# Minibinder substitutions against a plasmid stabilization system protein

The target was the plasmid stabilization system protein from Paracoccaceae.

Target sequence: MPVRLTPRARQDLTGIWEHGAAEWGEARANAYLRALAHLFNLIAEFPEMSPLRSEFTPPVRLHPHGAHLVVHLEDTAGVLVLRVISNRQDLLAALDV

Starting binder sequence: MEEFKRLSSLSSSKYKSPEERYIKILERLIEELREMIEDLEEEGKGDSEEARDLREALELYENYKRAAERRSR

Modelled complex:
């Protein structure tokens, strides 16, 4: 089942690519997004591999990847990626909780 | 973003079990991470924060793969 992304998650990925392209060049930025796409496919196969964080509303799962965290949940349509955010920022502020 | 769509179509092998598909995806993810780390090392950036973050991710996915391989034997 394919993974869906919120508009904000798509915006997050664009920012990650732009920052990576500026810092490392386009080839490495593309490789990082390819690795992220592979992680999204893993999450689609086994969504429960990520720990559930019930302190958020709604509860979400978090999976680390490099300098980032993938924030996702399941709904009636399958896996939904809500955000891809920096490991080093305030998680509550980033998720507007 | 177009890389994501292309990779999704490549993962549609219909002849493999869910476990075998999971392991194949892990292998591709591990390979991408190893290549990025090697590139950073060649640039003299092997001790950079980026390289360390990538190595942490690589270790996690290698652990996932080992656990999956044990279930398959």
């Amino acid at each position: 089942m394919p993974v869906r992304l919120t508009p904000r998650a798509r915006q997050d990925l664009t920012g990650i690519w732009e920052h990576g392209a500026a810092e490392w060049g386009e080839a490495r930025a593309n490789a990082y997004l390819r690795a992220l796409a592979h992680l999204f496919n893993l999450i689609a196969e086994f969504p429960e591999m990520s720990p559930l964080r019930s302190e958020f509303t709604p509860p979400v799962r978090l999976h680390p990847h490099g300098a980032h965290l993938v924030v996702h949940l399941e709904d009636t349509a399958g896996v939904l990626v809500l955000r891809v955010i920096s490991n080093r920022q305030d998680l509550l502020a980033a998720l507007d909780v | 973003m177009e890389e994501f769509k292309r990779l999704s179509s490549l993962s549609s092998s219909k002849y493999k079990s869910p476990e075998e598909r999971y392991i194949k995806i892990l292998e591709r993810l591990i390979e991408e991470l190893r290549e990025m780390i090697e590139d950073l090392e060649e640039e003299g950036k092997g001790d950079s924060e980026e390289a360390r973050d990538l190595r942490e991710a690589l270790e996690l996915y290698e652990n996932y793969k080992r656990a999956a391989e044990r279930r398959s034997r």

Every structure described here, and every gain, loss or lack of change in binding, was computed rather than measured.

1. Changing M to Y at position 36, in the binder's second helix, gave a design predicted to bind far more weakly than the start. Methionine had rested against target A31 and Y32; tyrosine kept both and also reached target R28. The added contact did not explain the loss, though a rigid ring may have fitted less well than a flexible chain.

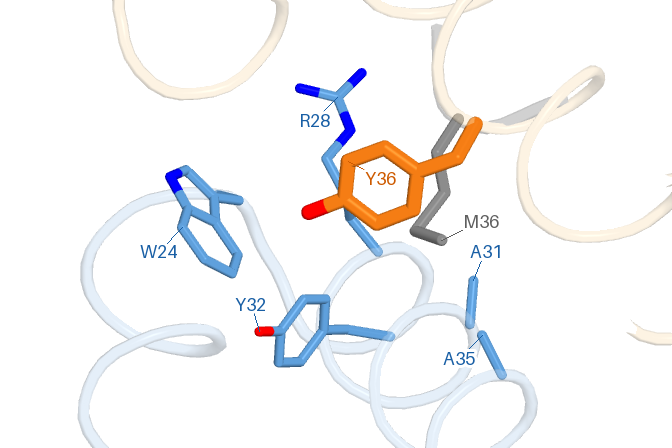
M to Y at position 36 near target R28, A31 and Y32, with the old side chain gray, the new one orange and target residues blue. Here and below, any dashes link polar atoms that lie close in one sampled model; the text goes by what most predictions agree on, which may be fewer bonds.

2. With Y to D at position 61, in the third helix, the binder was predicted to bind far more weakly. Tyrosine had lain against target L39, L42, H63 and H65 and hydrogen-bonded to H65. The variant could not be placed reliably, probably because a small, charged side chain was a poor replacement on this partly hydrophobic surface.

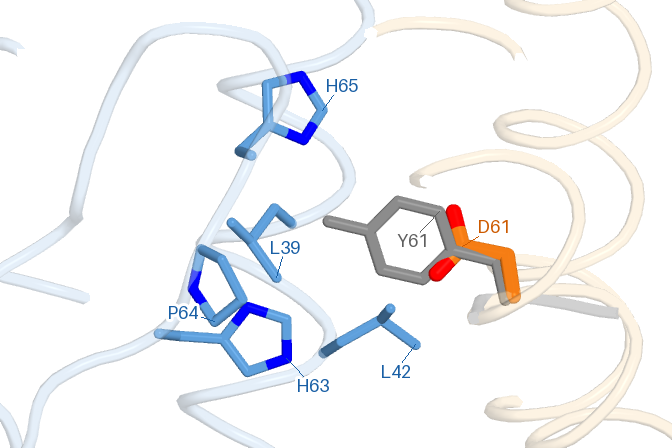
Y to D at position 61, overlaid on the earlier pose, with target L39, L42, H63 and H65.

3. The design with L to M at position 60, in the third helix, was predicted to bind more tightly. Leucine had only grazed target H63 and P64, whereas methionine settled against both, plausibly through its longer, unbranched reach. This became the working design.

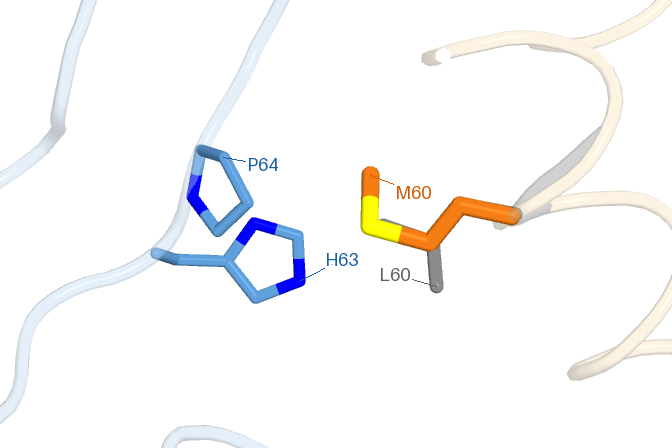
L to M at position 60 beside target H63 and P64.

4. Substituting S to A at position 8, in a loop, left predicted binding about the same. Serine had made no lasting contact, and alanine merely brushed target V3, A37 and N41, apparently too lightly to matter. The substitution was not kept.

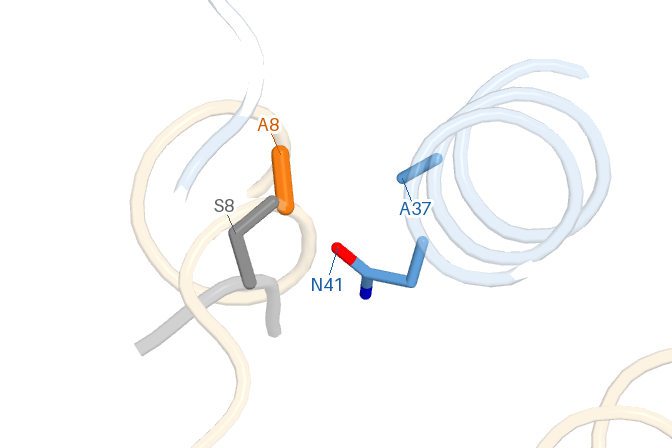
S to A at position 8 near target A37 and N41.

5. A design combining S to Q at position 11 and I to Y at position 25 was predicted to bind far more weakly. Binder S11, in a loop, had no steady partner, while I25 in the second helix had nestled among target H38, N41 and L42. No dependable pose emerged. Crowding by tyrosine seemed the likelier cause, but neither substitution was tested alone.

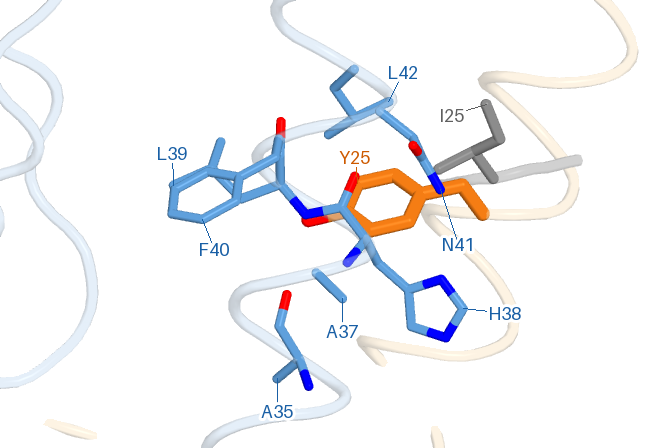
I to Y at position 25, overlaid on the earlier pose, with target H38, N41 and L42.

6. After R to V at position 28, in the second helix, the binder was predicted to bind far more weakly. Valine still touched target H38, but packing was lost between binder R21 and target E45, binder I25 and target N41, and binder L29 and target L39. A short, branched residue less suited to helices may have shifted this whole stretch.

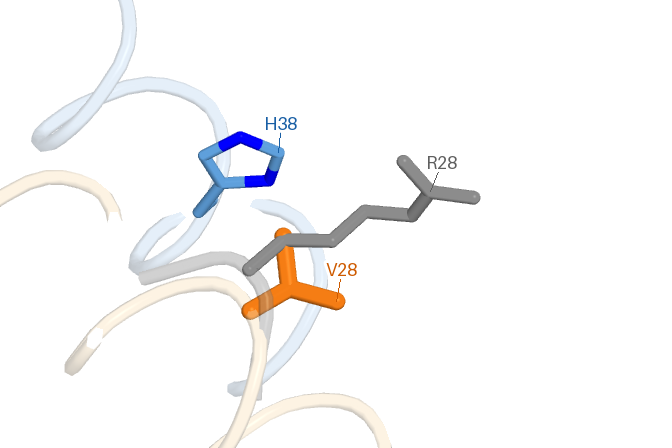
R to V at position 28 beside target H38.

7. Together, R to K at position 28 and L to F at position 54 made little difference to predicted binding. Lysine preserved the contact with target H38, and phenylalanine, in the third helix, kept target Y32 and added W24. Both conservative substitutions seemed tolerated, although opposing effects could have cancelled. Neither was carried forward.

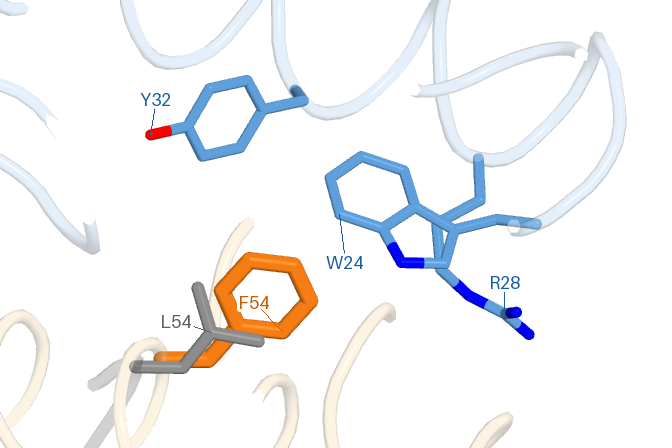
L to F at position 54 with target W24, R28 and Y32.

8. The binder carrying D to F at position 53, in the third helix, was predicted to bind far more weakly. Both side chains lay against target loop residues G66 and A67, but only aspartate formed a salt bridge with target R88. Losing the charge, or pressing a bulky ring against the loop, may have been responsible.

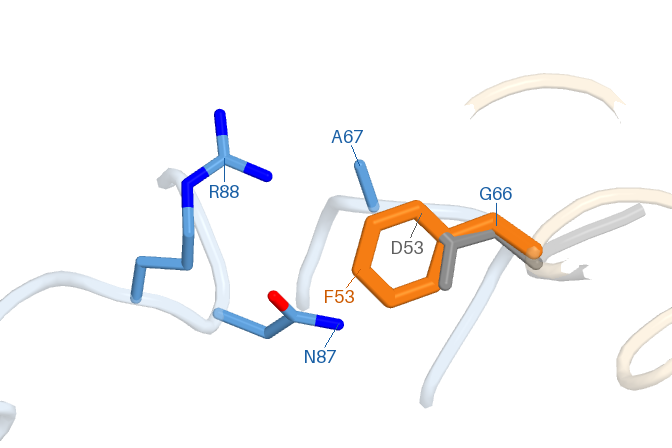
D to F at position 53 with target G66, A67, N87 and R88.

9. With E to H at position 49, in the third helix, the design was predicted to bind about as tightly as before. Glutamate's packing and salt bridge with target R88 gave way to a glancing contact, suggesting that this charge pair contributed little. The working design retained glutamate.

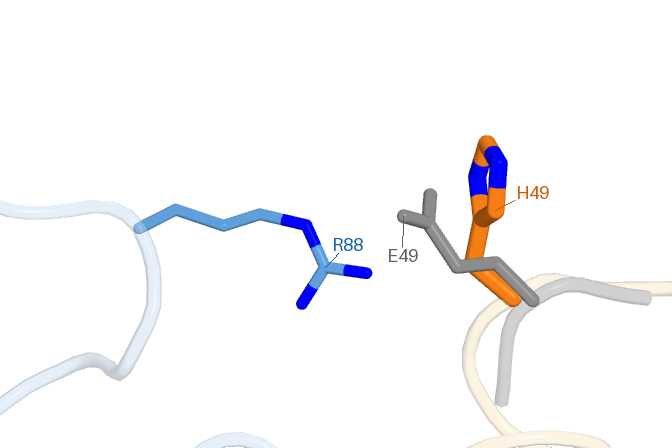
E to H at position 49 beside target R88.

10. Pairing L to E at position 7 with A to Q at position 57 produced a binder predicted to bind far more weakly. In the first helix, leucine had leaned on target R34, which glutamate only skimmed. In the third, alanine had grazed target G66, whereas glutamine met P64 and H65 and hydrogen-bonded to the P64 backbone. Binder M60 lost target P64, and binder Y64 traded target H63 for L42. Glutamine may have displaced its neighbours, though its effect was not isolated.

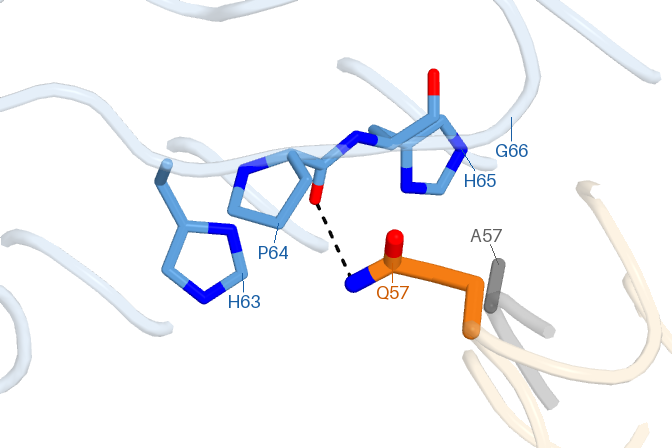
A to Q at position 57 with target H63, P64, H65 and G66.

11. The design with F to I at position 4 and S to Y at position 13 was predicted to bind more tightly. Isoleucine, in the first helix, covered the same hydrophobic target residues as phenylalanine: L5, L13, A37 and F40. Binder position 13, in a loop, made no steady contact before or after. The contacts did not explain the gain or show which substitution supplied it. Both joined M60 in the working design.

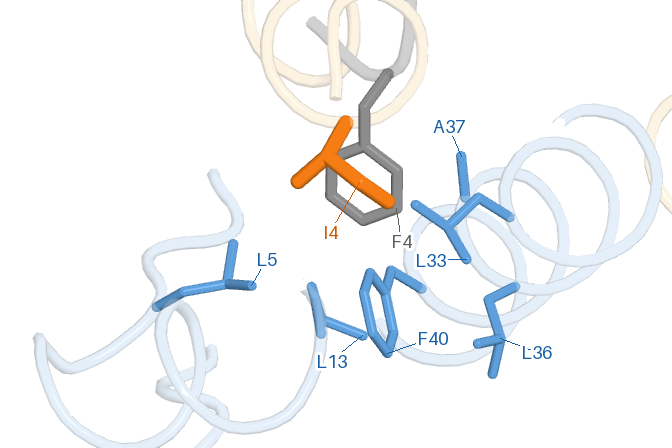
F to I at position 4 with target L5, L13, A37 and F40.

12. When L to F at position 7 accompanied R to S at position 28, the binder was predicted to bind more weakly. Binder L7 by now sat against target A37 and F40, but phenylalanine found no stable partner; serine still met target H38. Binder M1 lost target L13, and binder I4 lost target A37 and F40, suggesting that the pair loosened the first helix.

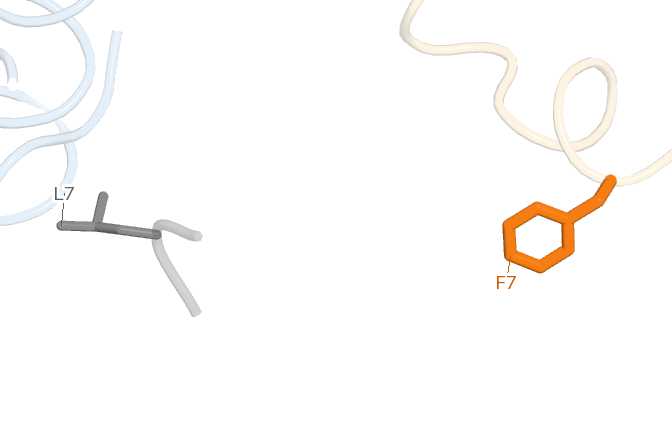
L to F at position 7, with the old binder overlaid on the new pose and no target residue near enough to draw.

13. Changing L to W at position 26, in the second helix, yielded a design predicted to bind far more weakly. Leucine had touched target L42, and the variant had no reliable placement. The much larger indole ring probably lacked room.

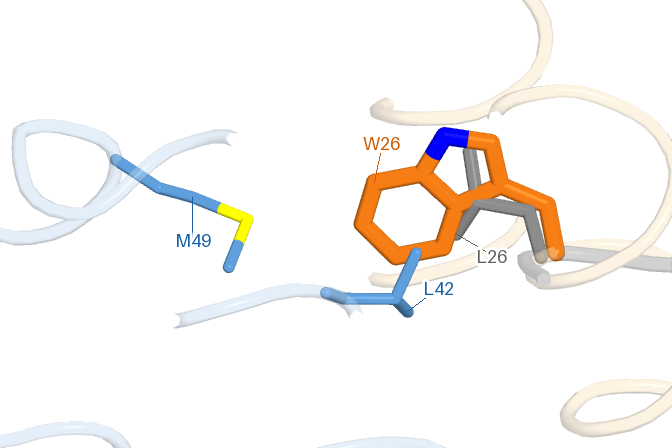
L to W at position 26 near target L42 and M49.

14. A binder with both D to F at position 53 and Y to D at position 61 was predicted to bind far more weakly. In the working design, aspartate had met target G66 and A67, now without the R88 salt bridge, and tyrosine had met target L39, L42, H63 and H65. The variant's pose was uncertain, in keeping with the harm each substitution had done alone.

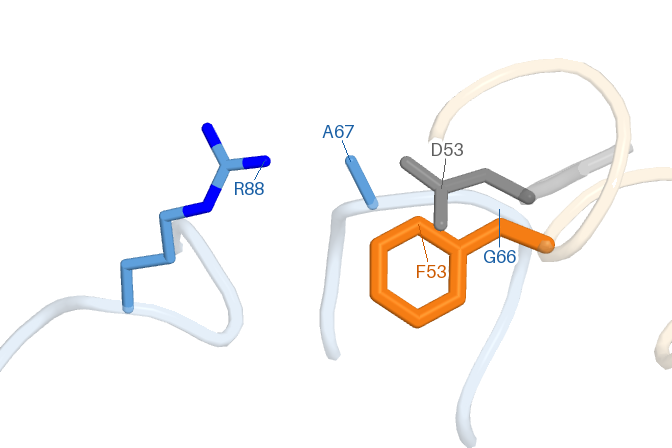
D to F at position 53 with target G66, A67 and R88.

15. Following R to M at position 21, in the second helix, the design was predicted to bind far more weakly. Methionine stayed against target E45 and added F46, but could not replace arginine's salt bridge to E45, the likely source of the loss. Elsewhere, binder E3 gained target N30, while binder I4 and Y61 lost target F40 and L42, respectively.

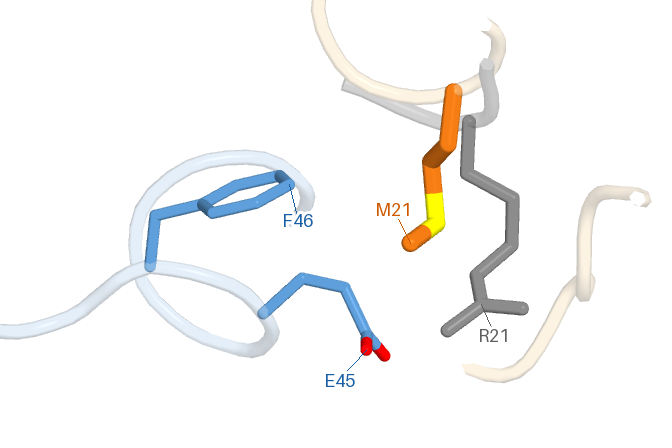
R to M at position 21 beside target E45 and F46.

16. The substitution L to Y at position 29, in the second helix, gave a binder predicted to bind far more weakly. Leucine had fitted among target A35, H38 and L39. With tyrosine no trustworthy pose was found, perhaps because this spot could not take a larger ring with a polar tip.

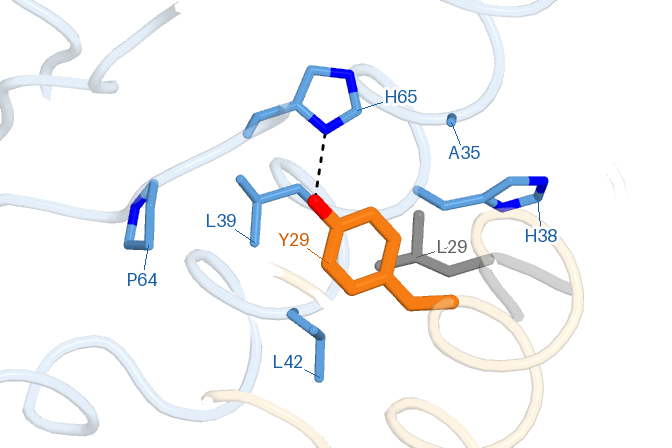
L to Y at position 29 with target A35, H38 and L39.

17. Predicted binding was essentially unchanged by E to T at position 43, in the second helix. The salt bridge to target R28 became a hydrogen bond, and binder D39 formed its own bridge to that arginine, possibly compensating. Binder M1 and I4 also shed some packing. The substitution was not adopted.

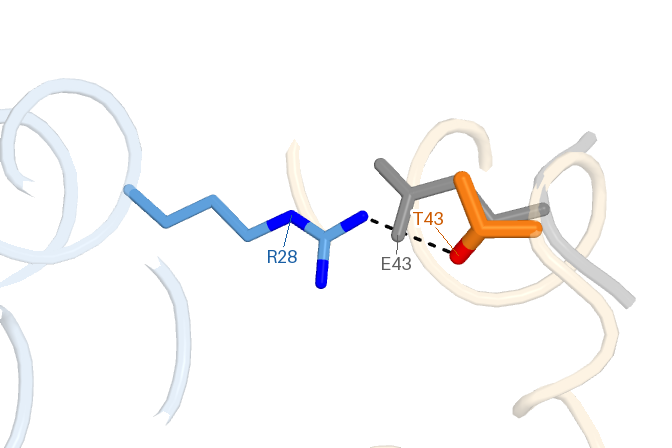
E to T at position 43 beside target R28.

18. With L to F at position 7 and E to P at position 49, the design was predicted to bind more weakly. Phenylalanine kept target A37 and F40 and added V3 and L5, but binder I4 lost its hold on the first two. Binder M1 moved from target L13 to W17, and binder E3 gained target N30. Proline removed the salt bridge to target R88 and may have strained the third helix. Either substitution could have caused the decline.

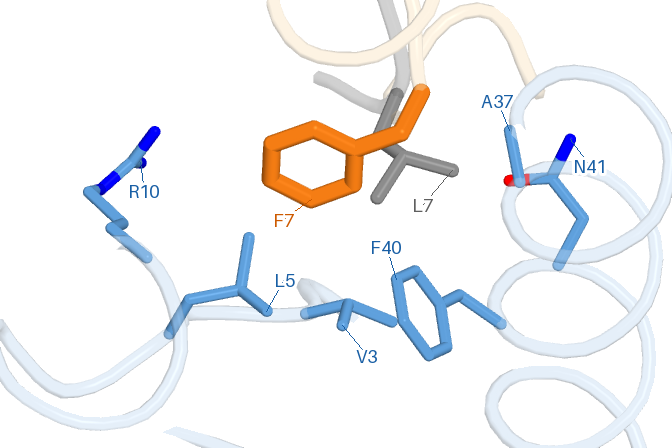
L to F at position 7 with target V3, L5, A37 and F40.

19. The design carrying E to K at position 19 and L to S at position 29, both in the second helix, was predicted to bind far more weakly. Position 19 had no steady contact in either form. Serine kept target H38 but lost A35 and L39, and binder L33 picked up target A35. Binder I4 and Y61 lost target A37 and H63, respectively. Missing hydrophobic bulk was the likelier cause, though the charge reversal could have contributed.

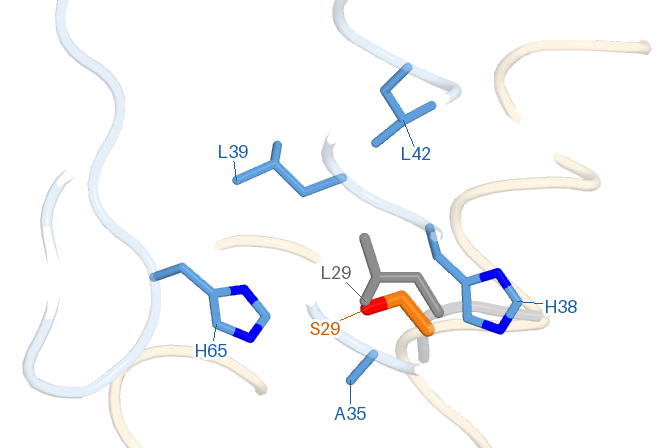
L to S at position 29 with target A35, H38 and L39.

The best overall was design 11, which carried F to I at position 4, S to Y at position 13 and L to M at position 60. It was predicted to bind far more tightly than the start, with a confidently modelled interface.

Final binder sequence: MEEIKRLSSLSSYKYKSPEERYIKILERLIEELREMIEDLEEEGKGDSEEARDLREALEMYENYKRAAERRSR

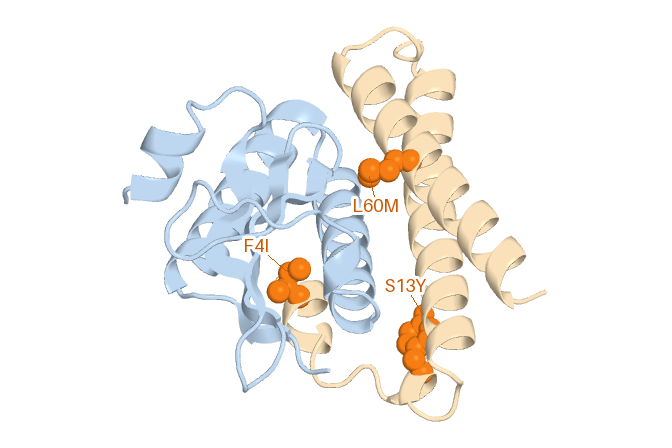
The final complex, with the target pale blue, the binder pale orange and side chains that differ from the start as orange spheres.

The predictions favored a binder with medium-sized aliphatic side chains at positions 25, 26 and 29, against the target helix bearing A35, H38, L39 and L42. Around these, they favored tyrosine at 61 for packing and a hydrogen bond to target H65, methionine at 60 against target H63 and P64, and arginine at 21 opposite target E45. They also preferred methionine at 36, aspartate at 53 and, apparently, a long basic residue at 28. Binder I4 and L7 covered the patch around target A37 and F40, though both positions were varied only in paired substitutions.

The salt bridges from binder positions 43 and 49 appeared dispensable. The changes to avoid were aromatic rings at 26, 29, 36 and 53, aspartate at 61, valine at 28 and loss of the charge at 21. Less certainly, the predictions also disfavored tyrosine at 25, serine at 29, glutamine at 57 and phenylalanine at 7.